# Reading an antibody interface on a DUF3263 protein

The surface covered by this binder was mostly helical. Acidic and basic side chains lay among polar and hydrophobic ones, and a short loop carrying a glycine and a tyrosine completed the site. The target was a DUF3263 domain-containing protein from Curtobacterium, and the binder was an antibody Fv, made of heavy and light variable domains.

Target sequence: MGTNFGTTQVPKLTSEARNLLEFESAQPRNDRRKEAAIRDTFGYSWVRYQQKLHALVTTQAAVAAYPMVCARVQRISGRNGLRQSVAS

Starting binder: VH: QVQLQQSDAELVKPGASVKISCKASGYDFTKRIMHWAKQKPEQGLEWIGYIYLLPNSIKYNEKFKGKATLTADKSSSTAYMQLNSLTSEDSAVYFCKRGAYRHWGQGTTLTVSS VL: DIQMTQSPASLSVSVGETVTITCRASENIYDYLAWYQQKQGKSPQLLVYAASKLADGVPSRFSGSGSGTQYSLKINSLQSEDFGSYYCQHSYNELITFGGGTRLEIK

In silico complex, binder last:
């Protein structure tokens, strides 16, 4: 770490990660149409897509490249948890 | 209805290039992955790669890098695959395929004849 | 790269028999597996997706099973229209790999 002061390399997003973040950006509403689109596009179940997305949005590479999408995904997850708390 | 209409069969000479088209209808062309596959006579299917316009993402099977070039035209909802430096090993039926499972084009037969 | 090994490569069977075709992945593909039937000169047609879900319009004599790295397509009570080629396909992480295919011939 301390011995390499040249160009700092930001970890590169894989094509899968970029595809997921762009898909999420273009279709942010979590509904049945999105679930069908995820299955048609990627072959993933809803649960698998959400697991991949939430693991991704906290990574340095994703936040550096897609800060607004990552912030929104985190905020919506917190708001969903808050809504459940309020409704009870 | 999703439909994928591919261009007509091609007969070409070795060393030439060919561009095969796949015109999509019935969905938003930019929002689904378009895959391409090769099938030699009486042989299995090989994945060539995909183009995904939403993120401007293109990926190739390593075997086909340099052989195949994938492009698309949003305004005509058409995906293209160009094959270069053709040899008899490139004689095959080529398919476009939308997304993970269901939708295939009808196939385009390429014959490379010396 | 994920490799798909499909067996058998060919079968010669009679109408009414039960057939099982297998597909083995080199690593876990999490049930992101499809089975296709292909008649000569035609494009592949989906039979099964997500390892076990039957596509619309496919006869119930077809079924898919398996998980992890081992998957099977079963055809109960084979009909004459079932001859042709069968392929497995994985679609994990947007990568597609096909099995080598199984040619099903009527004896």
């Amino acid at each position: 770490m301390g011995t390499n002061f040249g160009t700092t390399q930001v970890p590169k997003l894989t094509s899968e990660a970029r595809n997921l973040l762009e898909f999420e950006s273009a279709q942010p509403r979590n509904d049945r149409r999105k679930e069908a689109a995820i299955r048609d596009t990627f072959g993933y179940s809803w649960v698998r897509y959400q697991q991949k997305l939430h693991a991704l949005v906290t990574t340095q590479a994703a936040v550096a490249a897609y800060p607004m999408v990552c912030a929104r995904v985190q905020r919506i997850s917190g708001r969903n948890g808050l809504r459940q708390s309020v409704a009870s | 209805q999703v439909q994928l209409q591919q261009s007509d069969a091609e007969l070409v000479k070795p060393g030439a290039s060919v561009k095969i088209s796949c015109k999509a209808s019935g969905y938003d062309f930019t929002k689904r992955i378009m895959h391409w596959a090769k099938q030699k006579p009486e042989q299995g299917l090989e994945w060539i790669g995909y183009i995904y316009l939403l993120p401007n993402s293109i990926k190739y099977n390593e075997k086909f890098k340099g052989k195949a070039t994938l492009t698309a035209d949003k305004s005509s909802s058409t995906a293209y695959m160009q094959l270069n430096s053709l040899t008899s090993e490139d004689s095959a039926v080529y398919f476009c395929k939308r997304g993970a499972y269901r939708h295939w084009g009808q196939g385009t037969t390429l014959t490379v004849s010396s | 790269d994920i490799q798909m090994t499909q067996s058998p490569a060919s079968l010669s069977v009679s109408v009414g028999e039960t057939v099982t075709i297998t597909c083995r992945a080199s690593e876990n593909i999490y049930d992101y597996l499809a089975w296709y039937q292909q008649k000569q000169g035609k494009s592949p047609q989906l039979l099964v997706y997500a390892a076990s879900k039957l596509a619309d319009g496919v006869p119930s004599r077809f079924s898919g099973s398996g998980s992890g790295t081992q998957y099977s397509l079963k055809i109960n009570s084979l009909q004459s229209e079932d001859f042709g080629s069968y392929y497995c396909q994985h679609s994990y992480n947007e990568l597609i790999t096909f099995g080598g295919g199984t040619r099903l011939e009527i004896k």

All structures and outcomes here were computed rather than measured, and real binding may differ.

Binder residues carry the prefix H: or L: for the heavy or light chain, and residues without a prefix belong to the target. Numbering runs sequentially along each chain rather than following an antibody scheme. Each design was compared with the parent sequence, meaning the best one found up to that point.

## 1. H:R32Y

In CDR-H1, H:R32 lay against A37, D40 and T41 and formed a salt bridge with D40. The predicted verdict on H:R32Y was a loss, and the parent sequence stayed.

Tyrosine reached the same residues but could not pair a charge with D40, the likely cost. Elsewhere, H:P55 gained contact with R18, while H:Y52 left T41 and L:N93 lost its hydrogen bond to Y44.

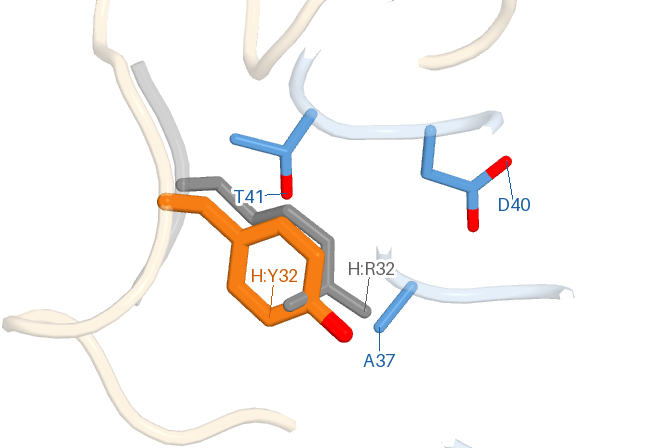
H:R32Y beside A37, D40 and T41, with the old side chain gray, the new one orange and the target's residues blue. The close-ups each come from a single predicted structure, whose polar contacts are dashed; the text follows the consensus of the predictions, so the two can differ.

## 2. L:E94L

L:E94, in CDR-L3, contacted E16, N19 and F42 and hydrogen-bonded to N19. L:E94L was a predicted regression from the parent sequence and was dropped.

Leucine still met N19 and F42, but its hydrocarbon side chain could not hydrogen-bond, which probably mattered on this polar patch. Although L:Y92 gained contact with Y44, H:R32 fitted less closely against D40 and T41, and L:N93 lost its hydrogen bond to K52.

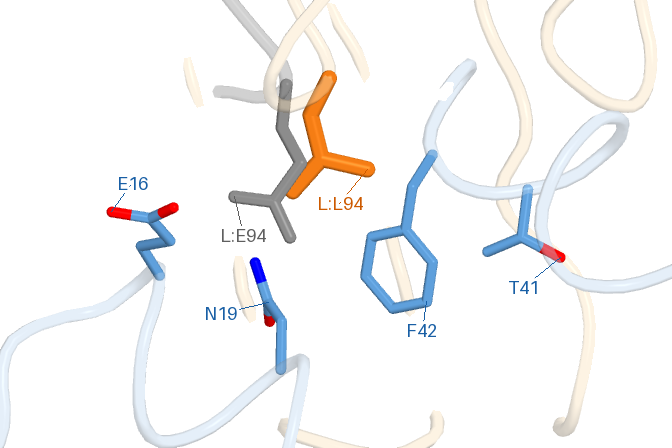
L:E94L with target residues E16, N19, T41 and F42.

## 3. H:P55L + L:Y92F

H:P55, in CDR-H2, rested on N19 and E22 and made a backbone hydrogen bond to R18, while L:Y92, in CDR-L3, hydrogen-bonded to R48. The predicted affinity of H:P55L + L:Y92F came out far behind the parent sequence, and neither replacement was kept.

The variant could not be placed reliably on the target. Leucine added bulk beside a helix and phenylalanine removed a hydroxyl, but their effects could not be separated.

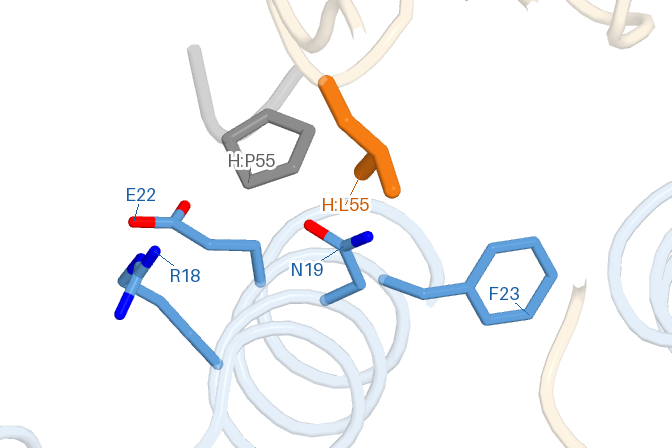
H:P55L with target residues R18, N19, E22 and F23.

## 4. H:G99R

H:G99, in CDR-H3, only grazed D40 and T41. The predicted effect of H:G99R was much weaker binding, so it was discarded.

No dependable arrangement of the complex emerged. An arginine near D40 might seem attractive, but the neighbors H:R98 and H:A100 already engaged that residue through a salt bridge and a backbone hydrogen bond. A long side chain between them may have lacked room or distorted the loop.

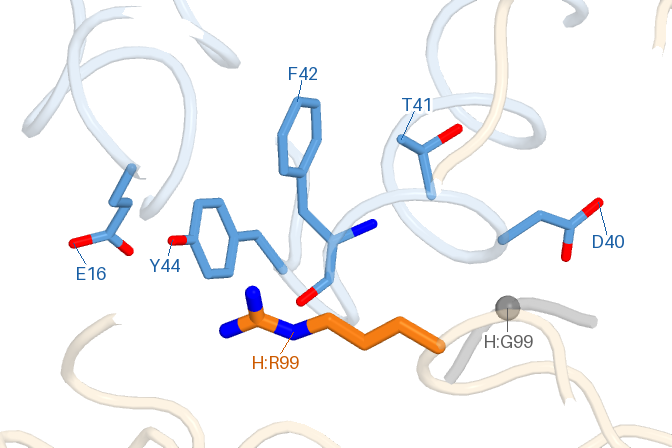
H:G99R with target residues E16, D40, T41, F42 and Y44.

## 5. L:S91T

L:S91, in CDR-L3, made only slight contact with F42. Once L:S91T was introduced, the predicted interaction strengthened, and this design became the parent sequence.

Threonine lightly brushed F42, G43 and Y44, and the adjacent L:Y92 settled against R48. The replacement kept the hydroxyl and added a methyl group, which may have filled a little space or steadied the CDR opposite the target's loop.

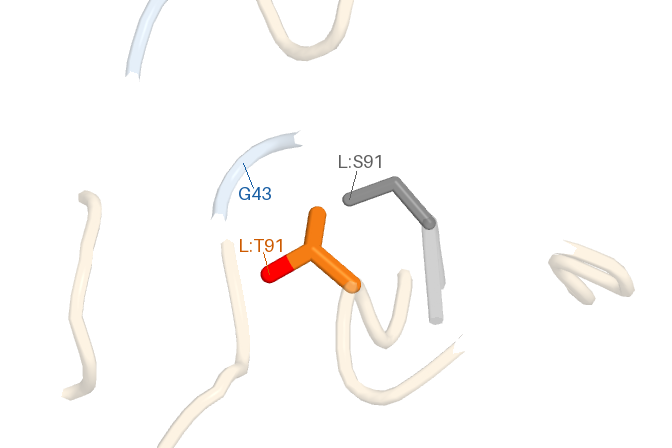
L:S91T near target residue G43.

## 6. H:R32Y with L:S91T present

In the new parent sequence, H:R32 contacted A37, formed its salt bridge with D40, and both touched and hydrogen-bonded to T41. The binder with H:R32Y was expected to bind less avidly than this parent and was set aside.

Tyrosine lay against D40 and T41 without either polar interaction. The same result in a second background suggested that contact alone could not substitute for arginine's charge and hydrogen-bond donors.

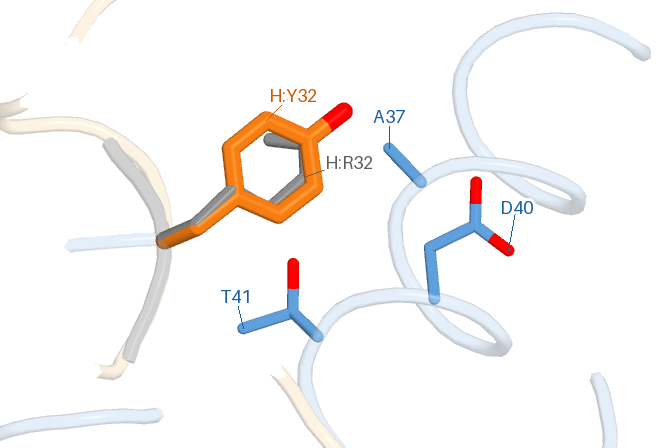
H:R32Y with target residues A37, D40 and T41.

## 7. L:Y49F

The framework residue L:Y49 leaned against R39. For L:Y49F, the computed verdict was a loss, and tyrosine was retained.

Phenylalanine met R39 as well, so the contacts did not explain the difference. The missing hydroxyl may have mattered to the solvent exposure or the local structure of the antibody.

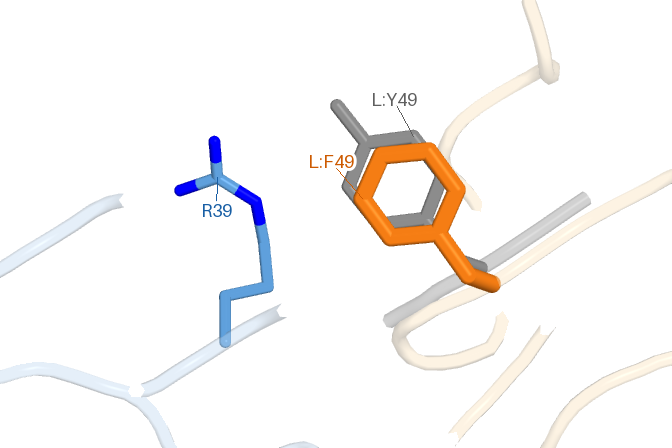
L:Y49F beside target residue R39.

## 8. H:G99A

H:G99 still sat at the edge of contact with D40 and T41. H:G99A was modelled as a step back from the parent sequence and was not carried forward.

Alanine made firmer contact with T41, to no predicted benefit. Since both a methyl group and a long arginine had been unfavorable, the position probably needed glycine's small size or its freedom of backbone conformation.

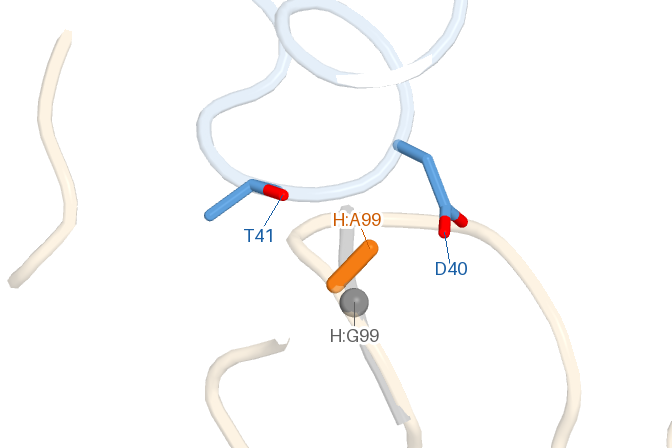
H:G99A with target residues D40 and T41.

## 9. H:R32N

H:R32 spanned A37, D40 and T41, with a salt bridge to the aspartate and a hydrogen bond to the threonine. In predicted affinity, H:R32N fell far behind the parent sequence, which remained in place.

The prediction gave no trustworthy binding orientation. Asparagine can donate hydrogen bonds, but it is short and neutral, so polarity without reach or positive charge was apparently insufficient.

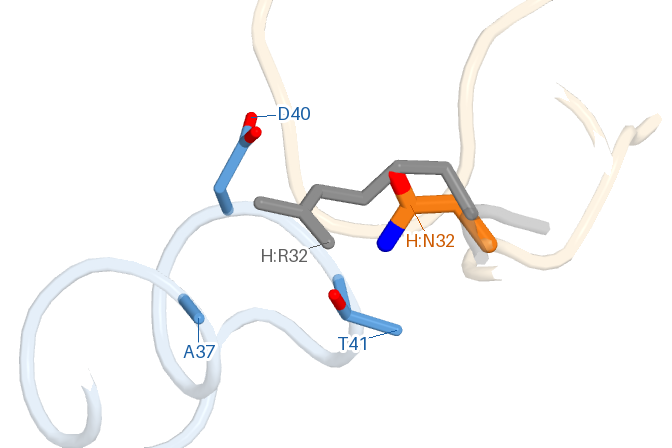
H:R32N laid onto the earlier design's pose, with A37, D40 and T41.

## 10. H:P55I

H:P55 sat against N19 and E22 on the target helix. H:P55I was predicted to give far weaker binding, and it was rejected.

The position of the antibody on the target became uncertain. This time the replacement stood alone, and a plausible reading was that branched isoleucine crowded the helix or upset the CDR-H2 turn. That would also fit the earlier design containing leucine here.

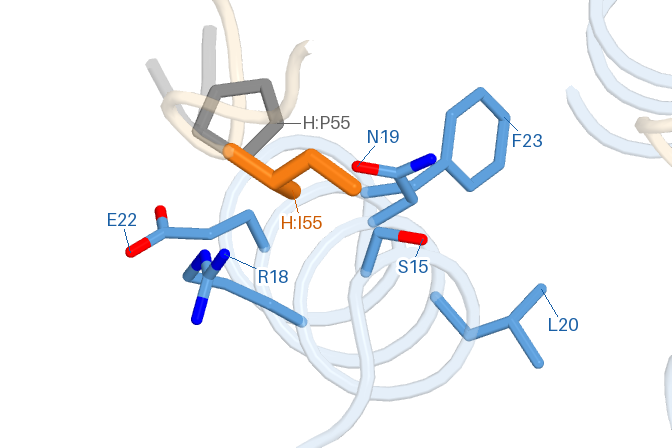
H:P55I laid onto the earlier design's pose, with S15, R18, N19, L20, E22 and F23.

## 11. H:R32P

The parent's H:R32 touched A37 and made its polar links to D40 and T41. With H:R32P introduced, the modelled interaction weakened greatly, so arginine stayed.

Proline held no consistent contact with the target. H:L54 also lost A26, and L:K53 came close to the similarly charged R39. Like tyrosine and asparagine, proline removed the positive charge, and its ring may additionally have strained CDR-H1.

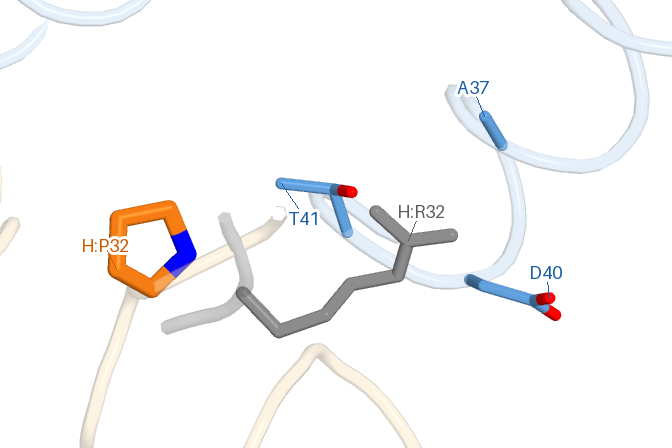
H:R32P with target residues A37, D40 and T41.

## 12. H:S57D

H:S57, in CDR-H2, hydrogen-bonded to N19. The binder with H:S57D was predicted to bind far less avidly than the parent sequence and was abandoned.

Aspartate kept the bond to N19 and even added a salt bridge with R18, so the contacts did not account for the outcome. Stripping water from a charged group can cost more than a new ion pair returns, which was one possible explanation.

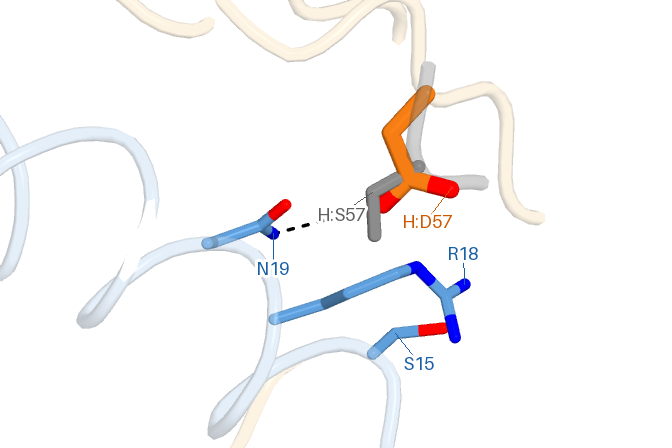
H:S57D with target residues S15, R18 and N19.

## 13. H:S57T

The starting point was again H:S57 and its hydrogen bond to N19. The predicted verdict on H:S57T was a gain, and it joined L:S91T in the parent sequence.

Threonine preserved the hydrogen bond and also nestled against S15 and R18. Set beside the aspartate result, this suggested that the site suited a neutral hydroxyl with a little extra nonpolar surface.

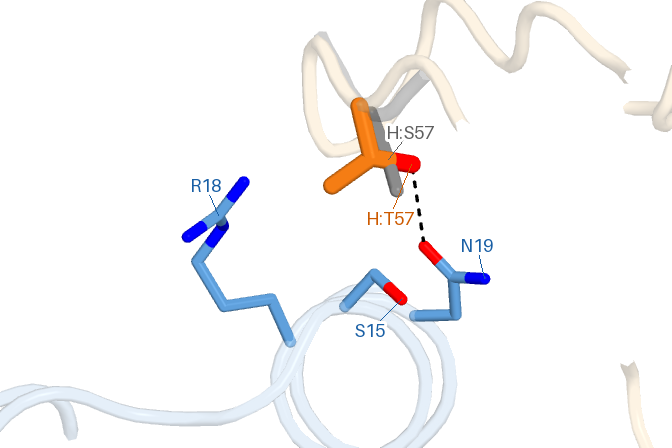
H:S57T with target residues S15, R18 and N19.

## 14. H:L54Y + H:Y101R

H:L54, in CDR-H2, contacted E22 and A26, while H:Y101, in CDR-H3, covered G43 and hydrogen-bonded to its backbone. H:L54Y + H:Y101R was a large predicted regression, and both replacements were dropped.

No convincing model of the complex resulted. The new tyrosine may have been too large for the helix surface, or arginine may have been a poor substitute for a flat ring over glycine. The pair did not reveal which mattered.

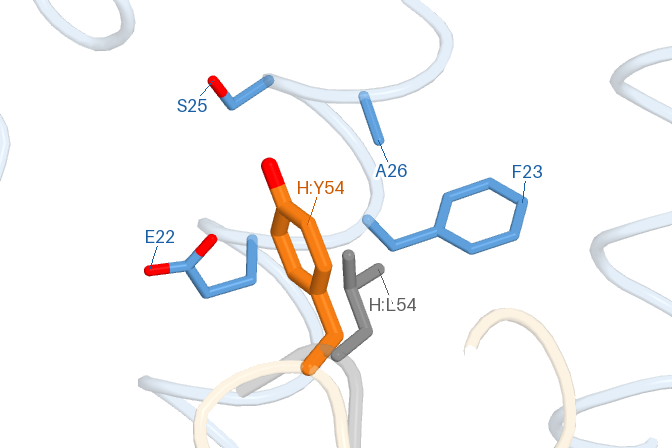
H:L54Y laid onto the earlier design's pose, with E22, F23, S25 and A26.

## 15. H:K31R

H:K31, in CDR-H1, had only a glancing contact with T41. The computed affinity of H:K31R came out ahead of the parent sequence, and the replacement was carried forward.

Arginine skimmed A26 as well as T41. It retained the positive charge and offered a broader end group, but such faint contacts did not clearly explain the improvement.

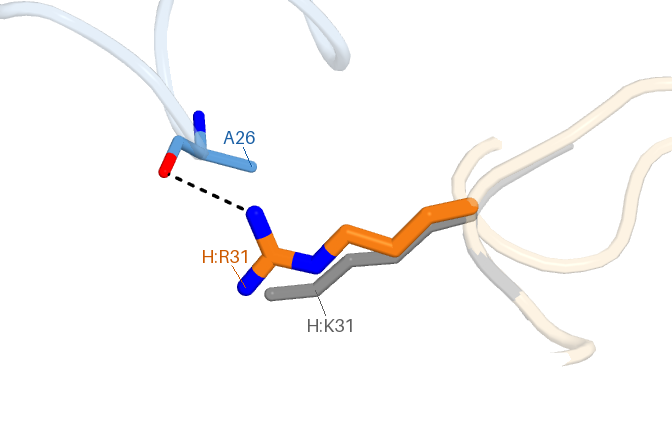
H:K31R near target residue A26.

## 16. L:Y30N

L:Y30, in CDR-L1, had no persistent contact with the target. L:Y30N was expected to leave binding about the same, so the parent sequence was left as it was.

Asparagine just reached R48. The position appeared peripheral in this background, where exchanging a large ring for a small amide made little difference.

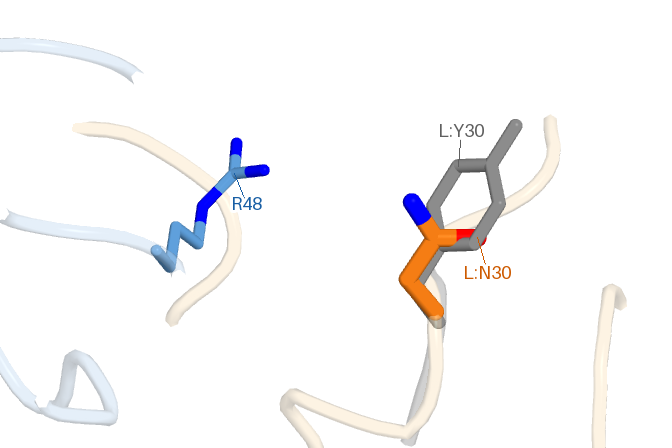
L:Y30N near target residue R48.

## 17. H:P55A + L:Y32E

H:P55 rested on N19 and E22, while L:Y32, in CDR-L1, contacted Y44, S45 and R48 and hydrogen-bonded to S45. Once H:P55A + L:Y32E was introduced, the predicted interaction strengthened, and both replacements were kept.

Alanine maintained the contacts with N19 and E22. Glutamate gave up S45 but stayed against Y44 and R48, forming a salt bridge with the latter, and L:Y30 also came to rest on R48. Charge pairing was a plausible contributor, although neither replacement was tested alone and neither could take the credit.

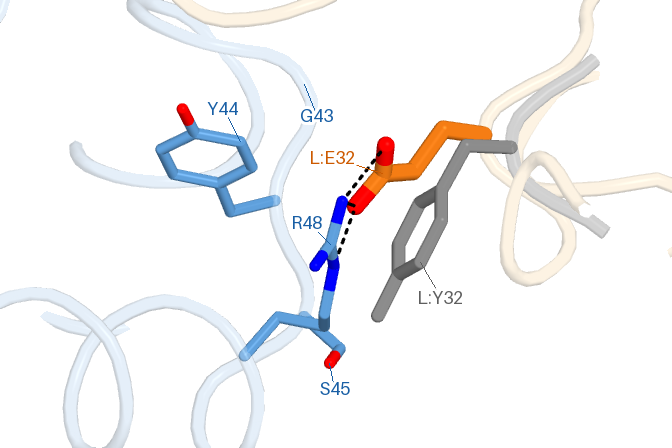
L:Y32E with target residues G43, Y44, S45 and R48.

## What the target wanted from a binder

The best design combined H:K31R + H:P55A + H:S57T + L:Y32E + L:S91T. It was predicted to bind far better than the starting antibody, with a confidently modelled interface.

Final binder: VH: QVQLQQSDAELVKPGASVKISCKASGYDFTRRIMHWAKQKPEQGLEWIGYIYLLANTIKYNEKFKGKATLTADKSSSTAYMQLNSLTSEDSAVYFCKRGAYRHWGQGTTLTVSS VL: DIQMTQSPASLSVSVGETVTITCRASENIYDELAWYQQKQGKSPQLLVYAASKLADGVPSRFSGSGSGTQYSLKINSLQSEDFGSYYCQHTYNELITFGGGTRLEIK

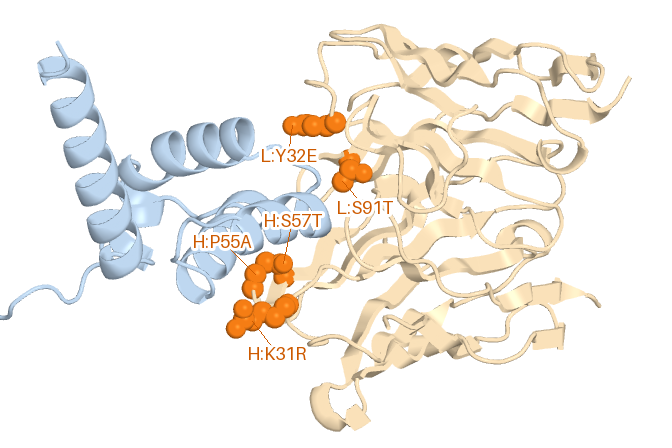
The whole final complex, with the target pale blue, the binder pale orange and the side chains that differ from the start as orange spheres.

Around D40 and T41, the predictions favored a long, positively charged side chain at H:32, where arginine outperformed tyrosine, asparagine and proline. H:R98 and the backbone of H:A100 also held D40, with glycine preferred between them. Nearby, H:I33 and H:Y52 covered F42, H:Y101 lay over G43, and L:Y49 met R39.

Along the helix from S15 to A26, the predictions favored neutral hydrogen-bonding groups toward N19, supplied by H:Y50 and H:T57, and a compact proline or alanine at H:55. H:L54 covered E22 and A26. Glutamate was preferred to leucine at L:94, and in the final model it hydrogen-bonded to S15 and the backbone of E16. An acidic L:E32 complemented R48, though it was supported only as part of a pair.

At the margins, the predictions favored modest enlargements that preserved the chemistry, as in L:S91T and H:K31R. They argued against removing the charge at H:32, adding a side chain at H:99, placing branched bulk at H:55, removing the hydroxyl of L:Y49, or putting aspartate at H:57, even though it offered a new salt bridge.